# Fitting an antibody to a DUF732 protein

One arginine stands out on the target, a DUF732 domain-containing protein from Synechococcales: it reaches from a helix into a pocket formed by both chains of the starting antibody Fv.

Target sequence: MRSLRLGLAVVLGLATAFSGSSAIAASALLESVKQNPQVAKSLCAEFRKLNSQGVRSSSPQAIAMVARRQGISPSDAEIVITYVVGLHCPDVR

Starting design: VH: QVQLKQSGPGLVAPSQSLSITCTVSGFSLTDHDISWVRQPPGKGLEWLGVIYNKGHTGYNSALKSRLTISKDNSKSQVFLKMNSLQSEDTARYYCASQKVGGFGMDYWGQGTSVTVSA VL: DVLMTQSPLSLPVSLGDQASISCRSSQSFGPGAPFMNLEWYLQKPGQSPKLLIYKVSNRHSGVPNRFSGSGSGTDFTLKISRVEAEDLGVYYCFQLYKDMETFGGGTKLEIK

In silico complex, binder last:
């Protein structure tokens, strides 16, 4: 449940909730990460810093931080985090 | 109409604690993050921390051991508490809001002037 | 932590002049929007700060188009194409890209 919801279920759930401007914002951020590995590296560094403080990248605190900094919904932030961790920094907890 | 109104004591003795309340209207604390920012007299702005819409917090690393930000959503109130005040903590303290999904601290309180003196 | 250094500290201008304010970060913000989380604030005398620019170059609602922001990497600039009296005050850049959020030291725009 947790890993499936954070990995696949979160993506599916957020995809079904996406409409209008939210879908466009999440897509643009995901495309930036896909096309620019340095963007993913930057996020991974932040997640590793959180991990050193005992904070998981999947935690509500990490999601809120990304959402605030990127000006996106918490749901969209969770999608971005899941994508980045899964493909670019699987060592991040 | 969006407003952030601040209250709290203006004079604090050294080593004592500061408590400031930010009361918001025109939006719900469940839809916004609230940041605290201070400004010593004649100096620049210093970010203190944020409380997110869900209640989690982030703090200025140099001040983290002395700061607590909390809120009561039902009363539309956000609280700043800072312990062990010294003269260097003399400043005007502001609260500011950012809508979840939005950009920037677009609404600010009027600020609370706090003086720390013996 | 990311240190934001602004220059100049004080910028005296005549009304109608162009003004340019620099903000430099101690760490690169990296290429590619949307991760360039740099904002500009104006604090007029006796007032609370006000948001002018978000994400480097986007004007906040109600901000006149004579204000423009630009930059990438470590170097960011706020330009005012024709300074008006209402533009007086202290300008701060603010980053929320990495580590804790931080303000620059401020640039005071003043009329000669």
């Amino acid at each position: 449940m947790r890993s499936l919801r954070l990995g696949l279920a979160v993506v599916l759930g957020l995809a079904t909730a996406f409409s209008g401007s939210s879908a466009i914002a999440a897509s643009a951020l995901l495309e930036s990460v896909k096309q620019n590995p340095q963007v993913a590296k930057s996020l991974c560094a932040e997640f590793r810093k959180l991990n050193s403080q005992g904070v998981r990248s999947s935690s509500p605190q990490a999601i809120a931080m990304v959402a605030r900094r990127q000006g996106i919904s918490p749901s969209d932030a969770e999608i971005v985090i899941t994508y980045v961790v899964g493909l670019h920094c699987p060592d991040v907890r | 109409q969006v407003q952030l109104k601040q209250s709290g004591p203006g004079l604090v003795a050294p080593s004592q604690s500061l408590s400031i309340t930010c009361t918001v209207s025109g939006f719900s604390l469940t839809d916004h993050d609230i940041s605290w920012v201070r400004q010593p007299p004649g100096k620049g702005l210093e970010w203190l921390g944020v409380i997110y819409n869900k209640g989690h917090t982030g703090y200025n690393s140099a001040l983290k051991s002395r700061l607590t930000i909390s809120k009561d959503n039902s009363k539309s109130q956000v609280f700043l508490k800072m312990n062990s005040l010294q003269s260097e903590d003399t400043a005007r303290y502001y609260c500011a809001s950012q809508k979840v999904g939005g950009f920037g601290m677009d609404y600010w309180g009027q600020g609370t002037s706090v003086t720390v003196s013996a | 932590d990311v240190l934001m250094t602004q220059s100049p500290l004080s910028l005296p201008v005549s009304l109608g002049d162009q003004a340019s304010i620099s903000c430099r970060s101690s760490q690169s913000f990296g290429p590619g929007a949307p991760f360039m989380n740099l904002e500009w604030y104006l604090q007029k005398p006796g007032q609370s700060p006000k948001l002018l620019i978000y994400k480097v170059s986007n004007r906040h609602s109600g901000v006149p188009n004579r204000f423009s922001g630009s930059g990438s990497g470590t170097d960011f600039t706020l330009k005012i194409s024709r300074v008006e009296a209402e533009d007086l005050g202290v300008y701060y850049c603010f980053q929320l890209y990495k580590d804790m959020e931080t303000f620059g030291g401020g640039t005071k725009l003043e009329i000669k």

That arginine is R68. Antibody residues carry HC (heavy chain) or LC (light chain), target residues have no prefix, and numbering is sequential along each chain. All structures and outcomes here come from computation, not experiment.

## The R68 pocket and its surroundings

How is a candidate with HC F103H, LC G32F and LC N37K predicted to bind? HC F103 rests on Q70 and G71, LC G32 has no steady partner, and LC N37 hydrogen-bonds to the R69 backbone. Modelled binding is much weaker than at the start, with no reliable pose. Lysine may be unwelcome beside the positive R69.

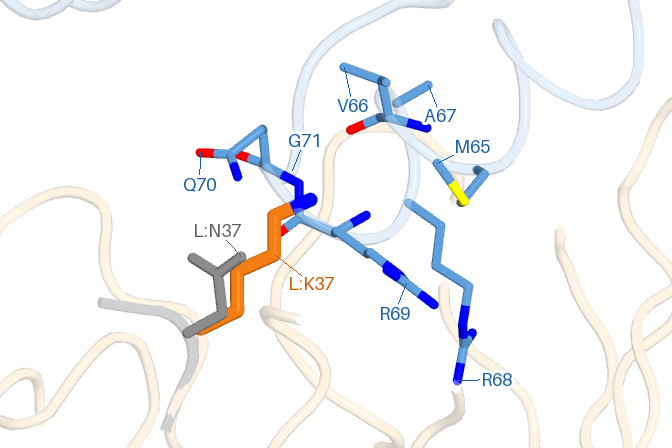
LC N37K overlaid on the earlier pose near R68, R69 and Q70, with the old side chain gray, the new one orange and target residues blue. Each close-up shows one of several predicted models, with close polar atoms joined by dashes; the description keeps to bonds found in a majority of the models.

If we make HC V50A, HC G101S and LC P34F, do we lose predicted affinity? HC V50 lines the R68 pocket, HC G101 grazes G71 to S73, and LC P34 brushes S32 and Q70. Yes, computed affinity falls sharply, and the pose is uncertain. Alanine may leave R68 less enclosed.

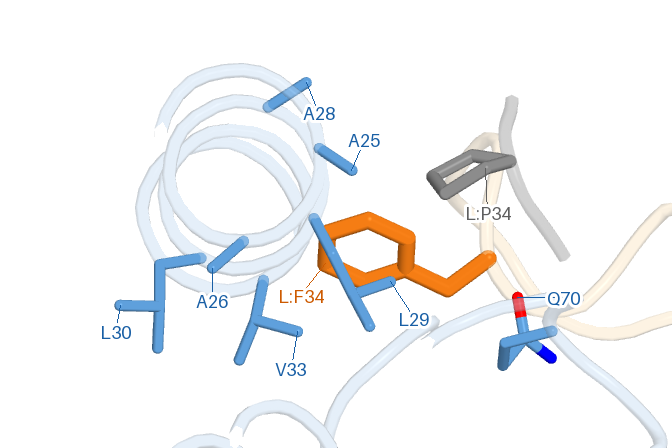
LC P34F overlaid on the earlier pose near L29, V33 and Q70.

Are HC S35T, LC N37H and LC D99E likely to reinforce the interaction? HC S35 hydrogen-bonds to R68 and LC N37 to the R69 backbone. LC D99 pairs with K49 and bonds through its backbone to E46 and R69. No, they are predicted to undermine it badly, leaving no dependable pose. All three add bulk, perhaps upsetting closely spaced polar contacts.

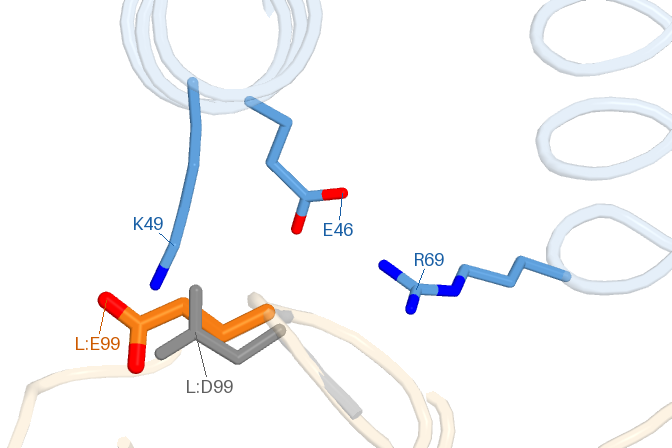
LC D99E with E46, K49 and R69.

## The hydrophobic patch and neighbouring S42

Should HC G102D, LC F35G and LC D99S count as a predicted gain in binding? HC G102 skims G71, LC F35 covers L29, V33, V39, L43 and Q70, and LC D99 pairs with K49. No, the modelled loss is large, and no clear pose emerges. Removing a hydrophobic ring and a salt-bridging charge is a plausible cause.

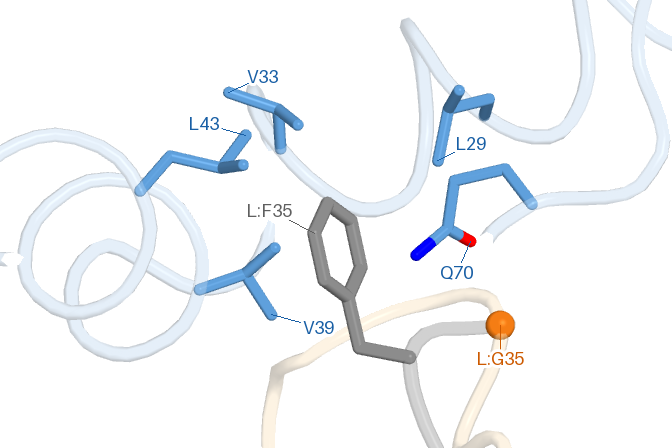
LC F35G overlaid on the earlier pose near L29, V33, V39 and L43.

How does a candidate with HC Y52F, HC G102L and LC Y97R compare with the start? HC Y52 lies against A64, M65 and R68, HC G102 skims G71, and LC Y97 hydrogen-bonds to S42. It is expected to bind far more weakly. Without a trustworthy pose, contacts cannot explain why.

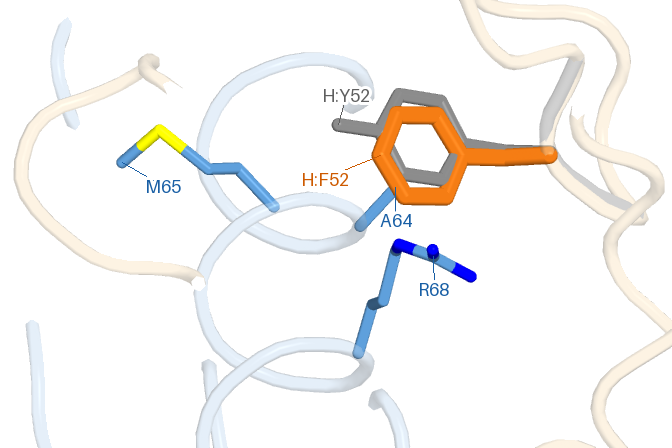
HC Y52F overlaid on the earlier pose beside A64, M65 and R68.

Do HC D33A, HC T57S and LC Y97K cost predicted affinity? HC D33 forms a salt bridge with R68, HC T57 grazes Q61, and LC Y97 bonds to S42. Yes, computed affinity drops steeply, and the pose is unresolved. Taking a negative partner from R68 probably contributes.

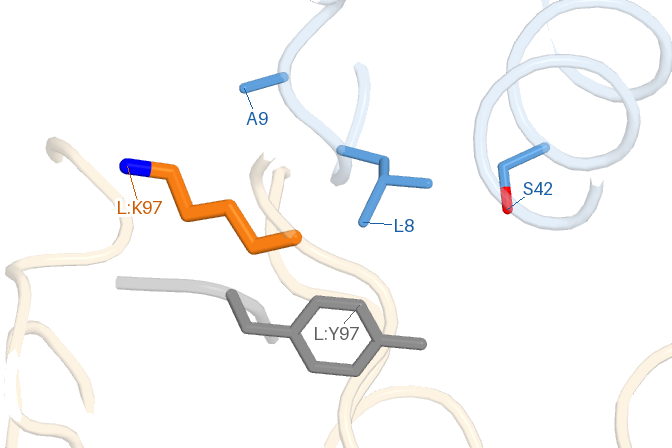
LC Y97K with L8, A9 and S42.

Is the interaction likely to be strengthened by HC F103H, LC P34I and LC Y97R? HC F103 rests on Q70 and G71, LC P34 brushes S32 and Q70, and LC Y97 bonds to S42. Yes, it is predicted to be stronger, and all three changes carry forward.

LC I34 reaches L29 and V39 and makes a backbone hydrogen bond to Q70, while LC F35 trades L29, V33 and Q70 for S42. LC R97 keeps the S42 bond and adds a salt bridge with E46, and both it and LC L96 gain backbone bonds to R69. HC H103 stays on G71. Hydrophobic cover and charge pairing probably help, though no change is isolated. Two of them also appear in earlier losing candidates, so context matters.

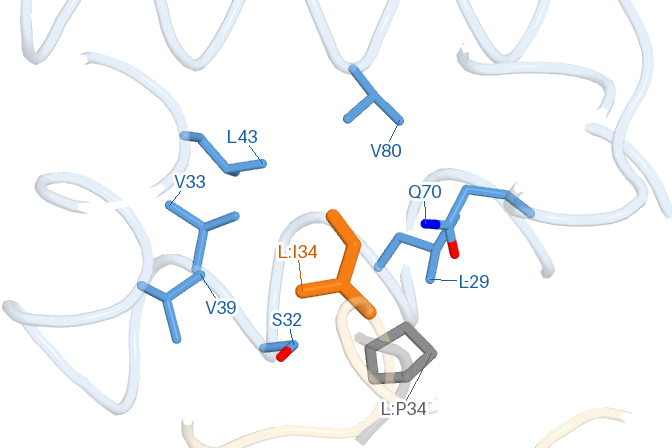
LC P34I with L29, S32, V39 and Q70.

## Around R69 and G71

Do HC G101T, LC N37K and LC L96M make a predicted gain-of-binding candidate? HC G101 grazes G71 to S73, LC N37 bonds to the R69 backbone, and LC L96 leans on R68 and R69. No, modelled binding falls far below the best design so far, with no settled pose. Lysine beside R69 is again suspect, as is crowding at the loop.

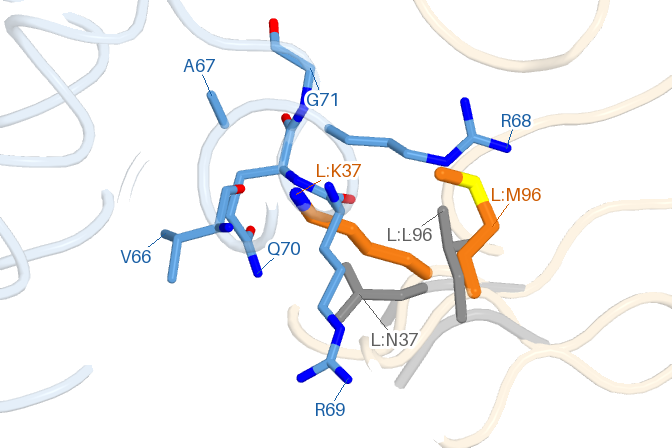
LC L96M and LC N37K overlaid on the earlier pose near R68, R69 and Q70.

What becomes of predicted binding with HC H103R, LC P31T and LC R97G? HC H103 touches G71, LC P31 touches Q38, and LC R97 engages S42, E46 and R69. It is computed to be much weaker, and the pose shifts. HC R103 finds no steady partner, LC T31 only brushes N36, and LC G97 keeps just the backbone bond to R69. Losing the E46 salt bridge likely contributes.

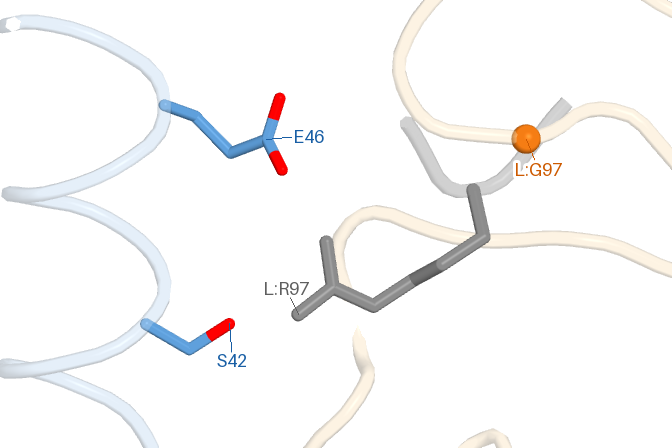
LC R97G with S42 and E46.

If we make HC G58N, HC G102S and LC F35L, does predicted affinity fall? HC G58 has no steady contact, HC G102 skims G71, and LC F35 sits on V39, S42 and L43. No, computed affinity rises, and this becomes the best design so far.

LC L35 holds V39 and L43, while HC N58 and HC S102 add no contacts. HC H103 gains a hydrogen bond to the Q70 backbone, but LC I34 loses its Q70 bond and LC R97 nears the like-charged R69. Leucine may fit better beside LC I34, though these mixed shifts do not clearly explain the gain.

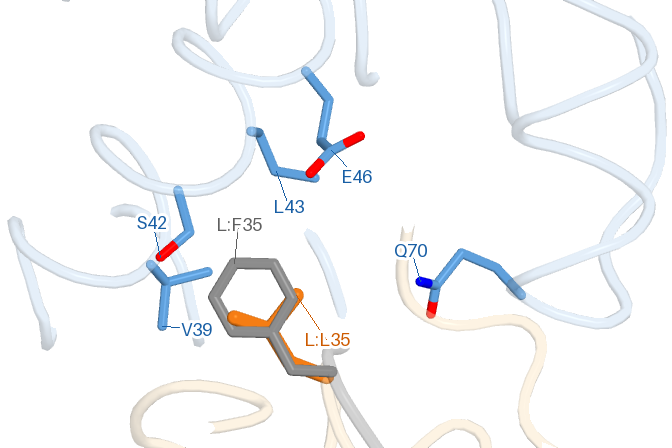
LC F35L with V39, S42 and L43.

Are HC S35D, HC G101Y and LC N37K likely to reinforce the interaction? HC S35 bonds to R68, HC G101 grazes G71 to S73, and LC N37 now rests against R69. No, they are expected to weaken it severely, and no reliable pose appears. The R68 pocket already has two acids and may not accommodate a third, though either other change could be responsible.

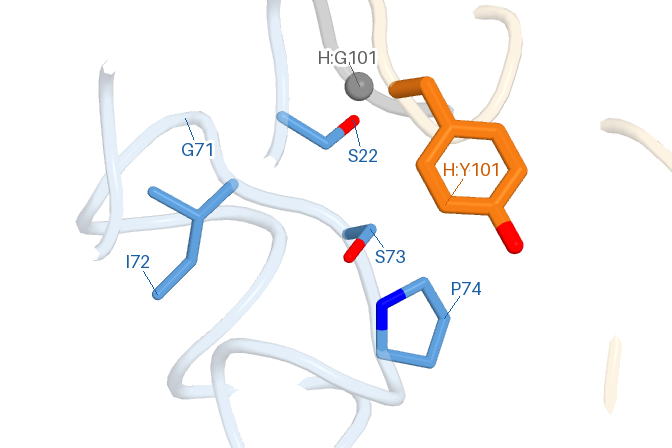
HC G101Y with G71, I72, S73 and P74.

Should LC P31G, LC N37A and LC L96I be considered a predicted gain? LC P31 meets Q38 and V39, LC N37 meets R69, and LC L96 spans R68 and R69. No, modelled binding suffers greatly. LC A37 and LC I96 still touch R69, but the latter loses R68 and its backbone bond to R69. LC D99 also loses its R69 bond, and LC G31 makes only glancing contact. Smaller or differently branched side chains seem to loosen the fit.

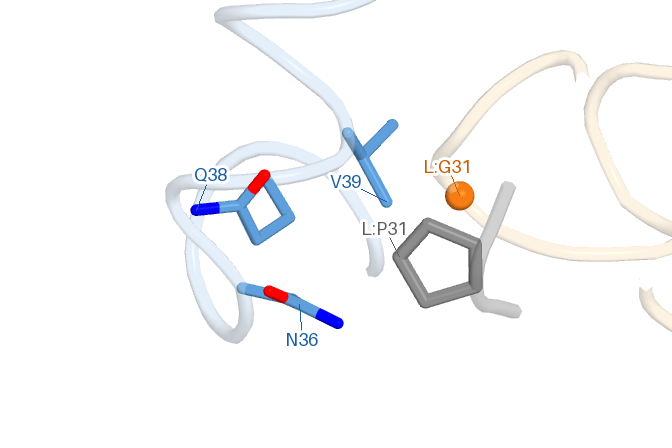
LC P31G with N36, Q38 and V39.

## The nonpolar contacts flanking the arginines

How well is a candidate with HC S35Y, HC Y52I and LC L35V expected to bind? HC S35 bonds to R68, HC Y52 covers A64, M65 and R68, and LC L35 covers V39 and L43. Predicted binding is far weaker than for the best design so far, with an uncertain pose. Tyrosine in place of serine may crowd out R68.

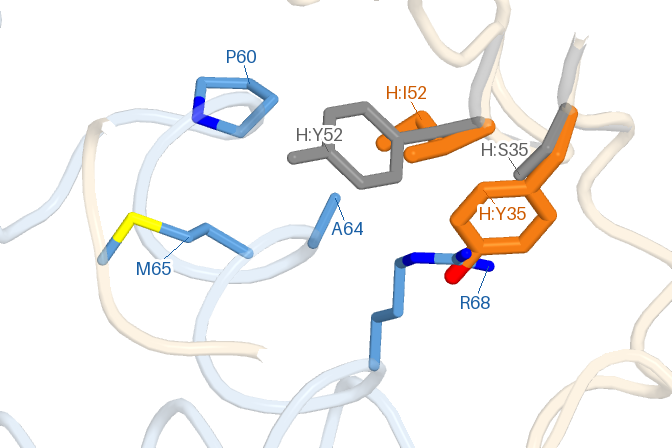
HC Y52I and HC S35Y overlaid on the earlier pose near A64, M65 and R68.

Do we lose predicted affinity with HC S102I, LC L35P and LC L96S? HC S102 skims G71, LC L35 covers V39 and L43, and LC L96 spans R68 and R69. Yes, computed affinity plunges, and the antibody docks differently. LC P35 meets G86 and L87, LC S96 makes a backbone bond to R56, and HC I102 has no steady partner. The two leucines may help anchor the earlier arrangement.

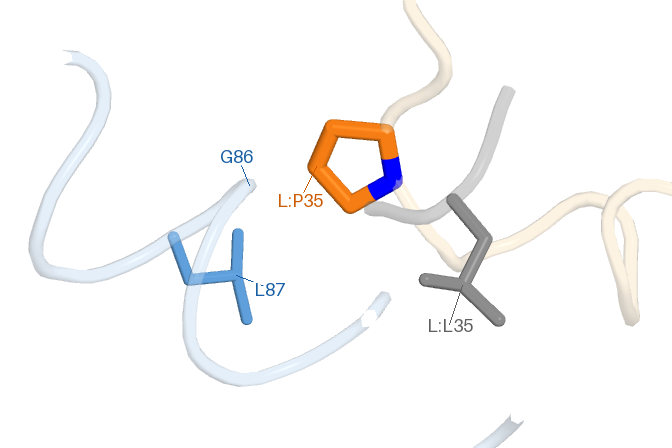
LC L35P near G86 and L87, with the old binder overlaid on the new pose.

Are HC Y52R, LC L35F and LC L96I likely to strengthen the interaction? HC Y52 and LC L96 both flank R68, and LC L35 covers V39 and L43. No, it is predicted to be much weaker, without a clear pose. LC F35 is tolerated in earlier designs, so suspicion falls more on the new positive charge near R68 or the reshaped LC 96.

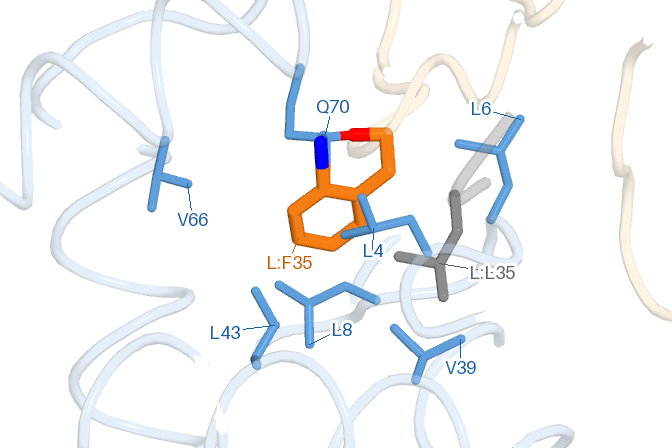
LC L35F with V39, L43, V66 and Q70.

Does a candidate with HC Y52F, HC T57P and LC L96Y gain predicted binding? HC Y52 and LC L96 flank R68, and the HC T57 backbone now hydrogen-bonds to Q61. No, the modelled loss is large, and the placement is doubtful. Proline may distort that backbone, and tyrosine may be too bulky at LC 96.

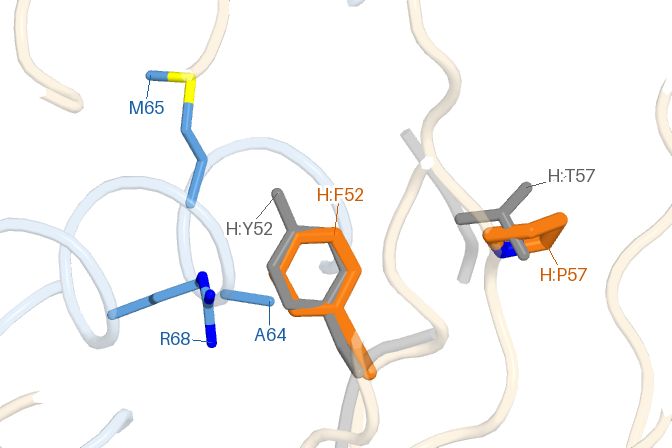
HC Y52F and HC T57P overlaid on the earlier pose near A64, M65 and R68.

How does predicted binding respond to HC G101Y, LC L96Q and LC E101D? HC G101 grazes G71 to S73, LC L96 spans R68 and R69, and LC E101 forms a salt bridge with R68. It is computed to be far weaker, with no dependable pose. Aspartate keeps the charge but may not reach R68.

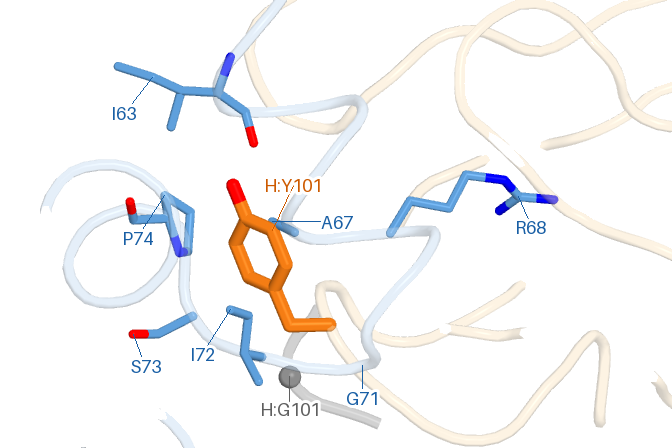
HC G101Y overlaid on the earlier pose near G71, I72 and S73.

If we make HC Y52I, LC L35V and LC L96F, do we lose predicted affinity? HC Y52 and LC L96 flank R68, and LC L35 covers V39 and L43. Yes, expected affinity falls greatly, and the pose is unresolved. All three replacements are hydrophobic, suggesting that shape matters too.

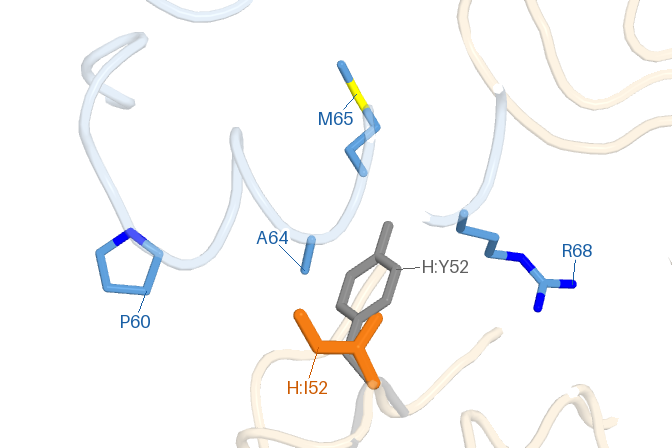
HC Y52I overlaid on the earlier pose near P60, A64, M65 and R68.

## The whole interface

The best design overall carries HC G58N, HC G102S, HC F103H, LC P34I, LC F35L and LC Y97R. It is predicted to bind far better than the start, with a confidently modelled interface.

Final design: VH: QVQLKQSGPGLVAPSQSLSITCTVSGFSLTDHDISWVRQPPGKGLEWLGVIYNKGHTNYNSALKSRLTISKDNSKSQVFLKMNSLQSEDTARYYCASQKVGSHGMDYWGQGTSVTVSA VL: DVLMTQSPLSLPVSLGDQASISCRSSQSFGPGAILMNLEWYLQKPGQSPKLLIYKVSNRHSGVPNRFSGSGSGTDFTLKISRVEAEDLGVYYCFQLRKDMETFGGGTKLEIK

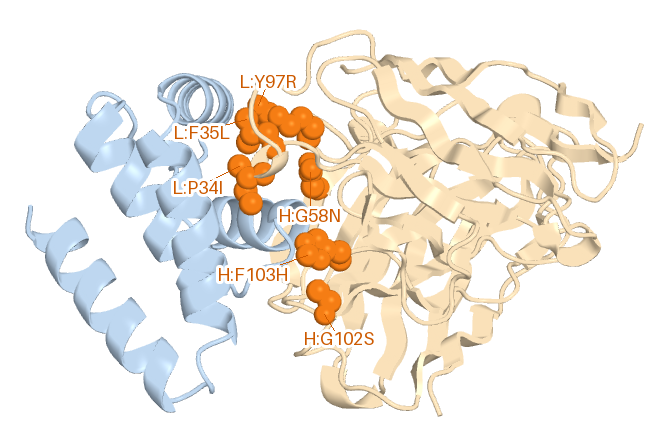
The final complex, with the target pale blue, the binder pale orange and side chains that differ from the start as orange spheres.

The predictions favor a snug pocket for R68: acids at HC D33 and LC E101, hydrogen-bonding groups at HC S35 and HC Q98, and walls from HC V50, HC Y52 and LC L96. They also favor aliphatic LC I34 and LC L35 over L29, V39 and L43, a positive LC R97 facing E46, and a negative LC D99 facing K49. LC backbone groups hold R69, while polar LC K55 and HC H103 bond to Q70.

The predictions argue against crowding the R68 pocket, removing its acids, replacing HC Y52, LC N37 or LC L96, or enlarging HC G101. Every candidate combines three changes, so these preferences are inferred from patterns and not established for any single residue.